Q: What is the target, a Fido domain-containing protein from Enterococcus, and how does the starting minibinder sit on it?

Target: MNVAELDLVTRFVLEKKANLHGGIYHLTQVEMAYNSNRIEGSRISEKQTALIFENNILPPAESGEATKLDDIKETENHFKGFDYVIDHIEEPLSNDFIKELHRILKRGTTDENNPLTPVGEFKLVQNMIGFGYDEVETTAPEEVTEKMTELLAHYENSKKQSLVEIADFHVKYERIHPFADGNGRTGRLIMFKECLRHNIMPFVIKDVDREFYYRGLSNWGTENNYLLDTLGINQDMYEQFLKKMKFTGSVHQ

Starting design: SAERAEFMEKLYQIALLLDGGAISLDDFPPDEAALIRRALDDPDNVSDAEIDRFLVIADRVLAGIKRRIAEEGPLSVDQQMQLLYENMGKPPQ

A: Every structure and verdict on binding here is computed, not measured. The binder's first helix lies against target residues from M1 to L20, and its third reaches target A18 and H21. Its fourth runs from around target E54, past L27 and E31, to F241 and K244.

Q: In the first round, binder L16 touches target V3, R11, L14 and E15, while M88 meets target E31, Y238 and F241. Does L16I/M88F weaken the predicted hold?

A: No, it becomes firmer, and both mutations stay. I16 adds target L20, and F88 trades Y238 for L27, keeping a backbone hydrogen bond to target K206. Both may fit their greasy surroundings better, but their contributions cannot be separated.

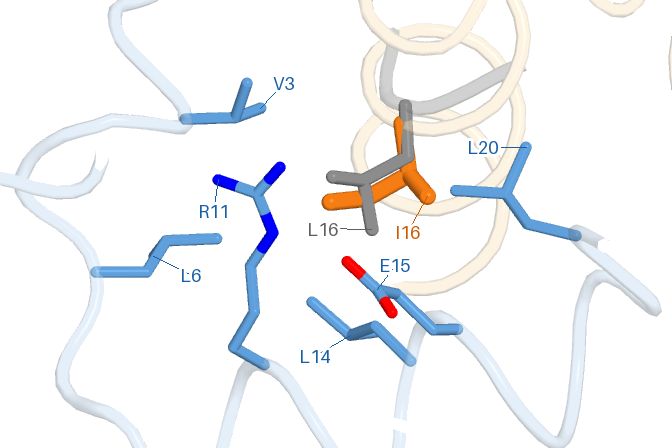
L16I beside target V3, L14 and L20, with the old side chain gray, the new one orange and target residues blue. These views use one predicted model apiece and draw its polar contacts as dashes; the text goes by what most predictions agree on, which may be fewer bonds.

Q: Binder F88 now rests against target L27, E31 and F241. Which is predicted to bind more tightly, F88V or the best design so far?

A: The best design so far, by a wide margin. The variant has no reliable placement. Valine is probably too short to fill space that methionine and phenylalanine can reach.

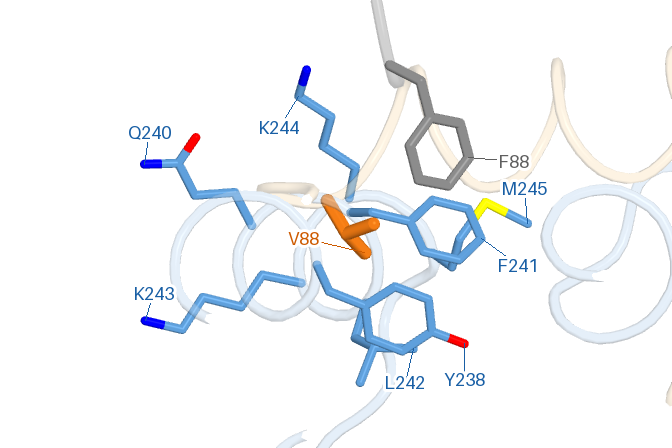
F88V laid onto the earlier pose, near target Y238, F241 and K244.

Q: Binder L40 touches target M1, with a hydrogen bond between their backbones, and L84 contacts target L27, V30 and E46. Would L40I/L84R make a poorer predicted binder?

A: No, about as good, so neither mutation is kept. I40 retains the backbone bond, while R84 leaves L27 and V30 and forms salt bridges with target E31 and E46. Charge pairing may offset the lost hydrophobic contact.

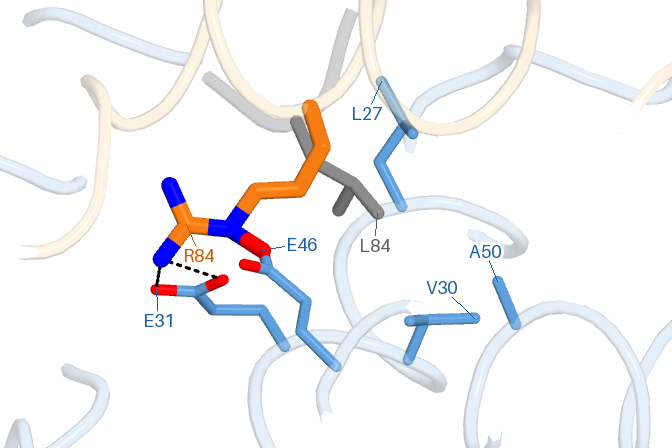
L84R among target L27, V30, E31 and E46.

Q: Binder E9 forms a salt bridge with target K17, and the backbone of E86 hydrogen-bonds to target K244. How does E9R/E86V fare in the prediction?

A: Far worse, with no dependable pose. Arginine may repel K17, and valine may unsettle the fourth helix; either could be responsible.

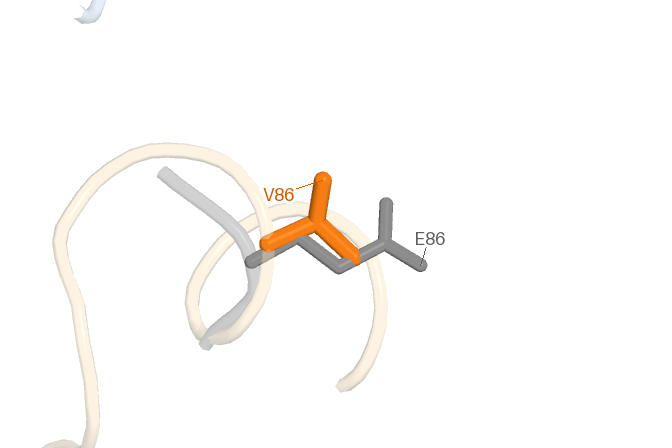
E86V, with no target residue close enough to be drawn.

Q: Binder I69 touches target H21, and Q80 lies against target H26, A50 and E54. Does I69V/Q80T loosen the modelled grip?

A: No, it tightens, and the pair is carried forward. V69 still meets H21, and T80 keeps H26 while hydrogen-bonding to E54. Binder D78 gains a salt bridge with target K47. Smaller side chains may let the helices settle differently, though neither mutation is tested alone.

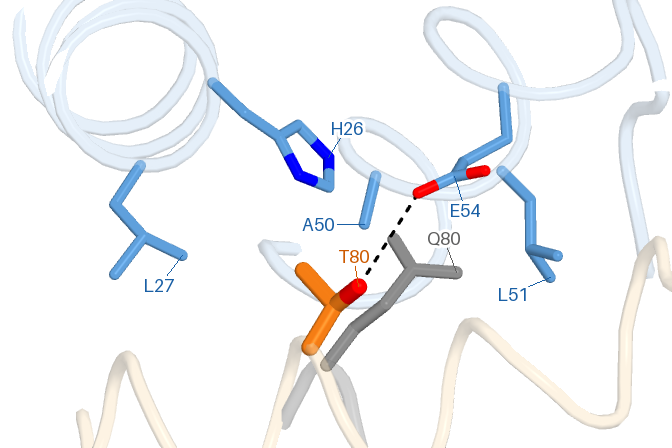
Q80T near target H26, A50 and E54.

Q: Binder I65 contacts target N19, and A70 grazes target N55. Between I65L/A70H and the best design so far, which has the stronger predicted binding?

A: The best design so far. Neither new residue keeps a consistent contact with the target. Losing the touch on N19 may matter, but histidine could also be the cause.

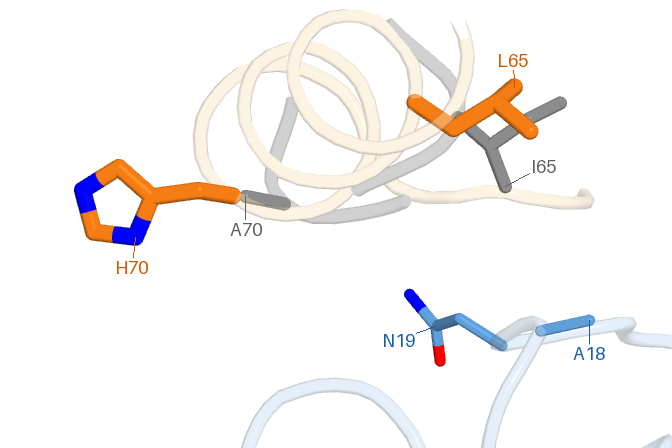
I65L/A70H, with target A18 and N19.

Q: Binder Y12 covers target M1, L6 and L14, and T80 sits by target H26, bonded to E54. With Y12R/T80Q, would predicted binding be poorer?

A: Yes, much poorer. R12 loses L6, while Q80 regains its earlier contacts and the binder's D78 salt bridge disappears. A charge probably suits that greasy patch less than an aromatic ring does, although the reversion may contribute.

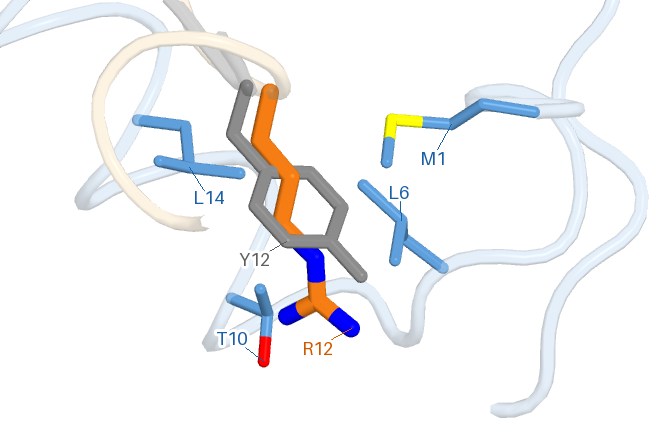
Y12R against target M1, L6 and L14.

Q: Binder E9 still pairs with target K17. How does E9P compare in the model?

A: It fares worse. P9 makes no lasting target contact. Proline removes the salt bridge and may also distort the first helix, since it lacks a backbone amide hydrogen.

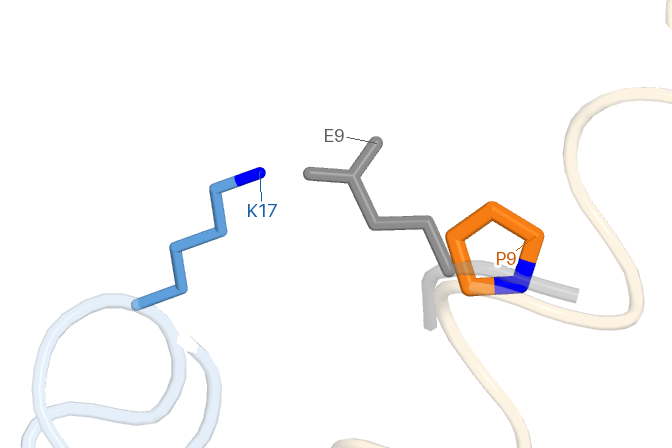
E9P near target K17.

Q: Binder P74, in the loop before the fourth helix, touches target L51. Does P74G reduce the predicted hold?

A: No, it becomes far firmer, and G74 is kept. The backbones of binder G74 and L75 both hydrogen-bond to target E54, L75 regains target H21, and binder K66 reaches target N19. Glycine probably frees the loop to turn toward E54, and it offers an amide hydrogen that proline lacks.

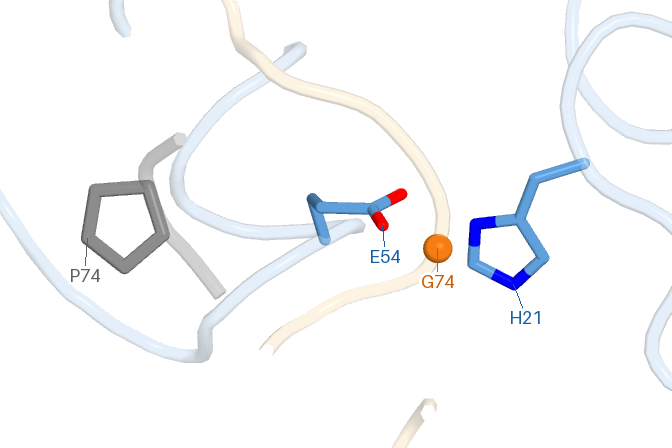
P74G near target H21 and E54, with the old binder laid onto the new pose.

Q: Binder E86 still bonds to target K244 through its backbone. Which should bind more tightly, E86I or the best design so far?

A: The best design so far is predicted to, by a long way; the variant cannot be placed with confidence. A backbone bond alone does not explain this. Like valine earlier, isoleucine removes a negative charge near target lysines and branches close to the backbone, which may disturb the helix.

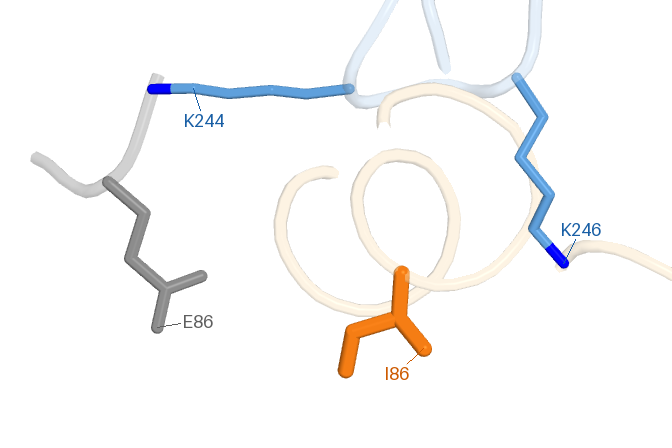
E86I laid onto the earlier pose, near target K244 and K246.

Q: Binder V69 touches target H21, and P92 rests on target V208. Would V69Y/P92A be a poorer binder in the model?

A: Yes, far poorer. Y69 contacts target N19 as well as H21, binder K66 loses N19, and A92 only brushes target Y34, R38 and V208. Tyrosine may crowd its site, or the tail may lose its anchor.

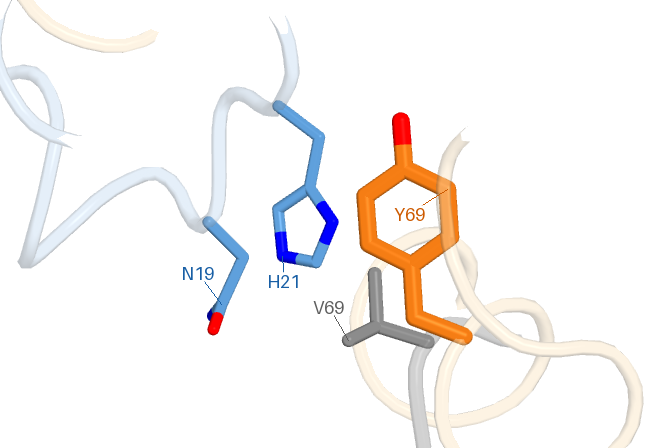
V69Y beside target N19 and H21.

Q: Binder A22, in a loop, just skims target L20. What is the forecast for A22R?

A: It fares about equally and is not kept. R22 lies against L20 and hydrogen-bonds to the backbone of target H21. The cost of pinning down a flexible side chain may cancel that gain.

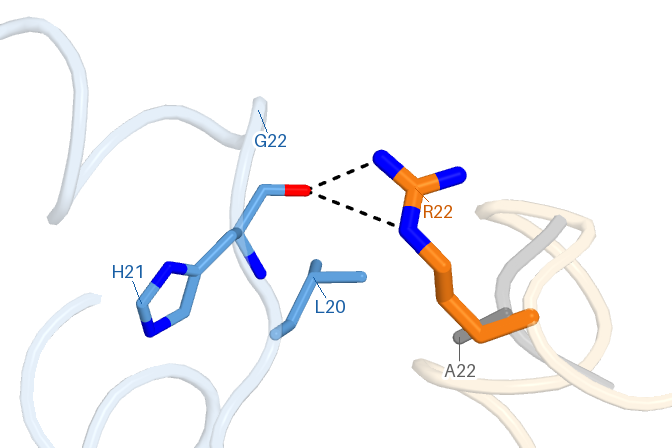
A22R near target L20, H21 and G22.

Q: Binder F88 now contacts target E31 and F241, its backbone still bonded to K206. Does F88V weaken the predicted hold in this changed design?

A: Yes, greatly, and again no trustworthy pose emerges. The gains elsewhere apparently cannot replace a large side chain here.

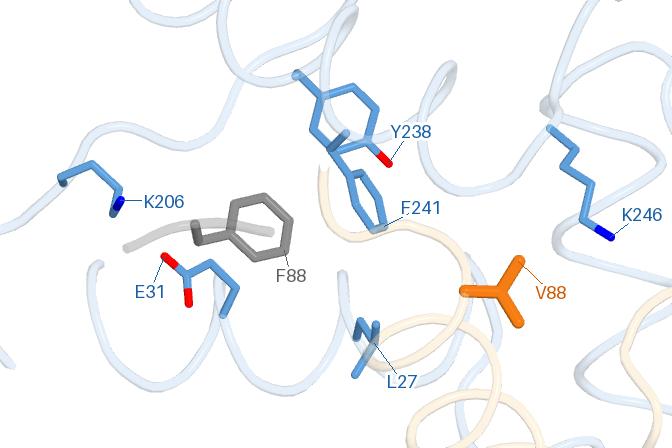
F88V laid onto the earlier pose, near target E31, K206 and F241.

Q: Binder Q13 touches target K17 and A18, and I65 touches target N19. Which is expected to bind more tightly, Q13M/I65N or the best design so far?

A: The Q13M/I65N variant, so both mutations stay. M13 adds target L14, and N65 hydrogen-bonds to the backbone of target A18 and N19, though binder D19 loses its salt bridge with target R11. Methionine plausibly extends the greasy contact, while asparagine offers polar bonds that neither isoleucine nor leucine can. Either could account for the gain.

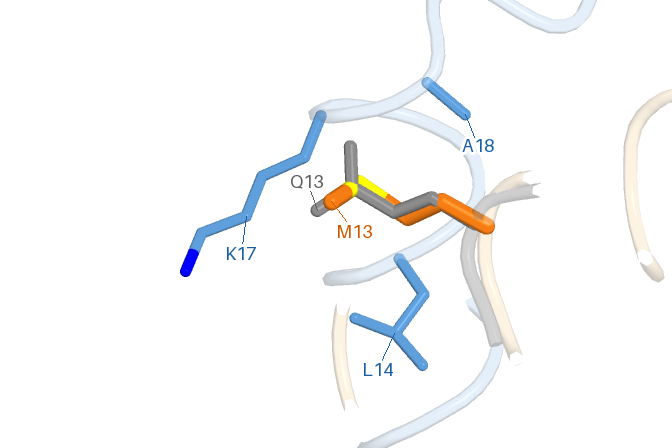
Q13M against target L14, K17 and A18.

Q: Which design comes out best overall?

A: That last one, carrying Q13M/L16I/I65N/I69V/P74G/Q80T/M88F. It is predicted to bind far better than the start.

Final design: SAERAEFMEKLYMIAILLDGGAISLDDFPPDEAALIRRALDDPDNVSDAEIDRFLVIADRVLAGNKRRVAEEGGLSVDQTMQLLYENFGKPPQ

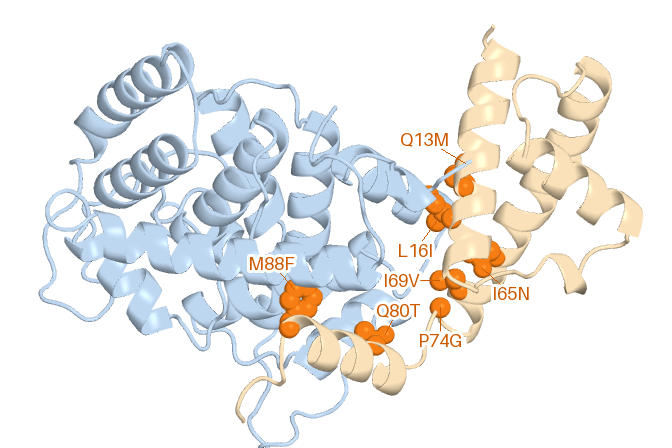
The whole final complex, target pale blue and binder pale orange, with side chains that differ from the start as orange spheres.

Q: What does this target want from a binder?

A: The clearest predictions favor a large hydrophobic side chain at binder position 88 against target F241, glycine at 74 so the loop backbone can meet target E54, and glutamate at 86 and 9, near target K244 and K17.

On evidence from paired mutations, they also favor hydrophobic Y12, M13 and I16 around target L14, asparagine at 65 for the target's backbone, and compact V69 and T80 beside target H21 and H26. Arginine seems tolerated at binder 22 and 84, without evident benefit.

The predictions argue against valine at binder 88, isoleucine at 86 and proline at 9 or 74. Less certainly, they argue against a positive charge at 9 or 12, bulk at 69 and giving up P92.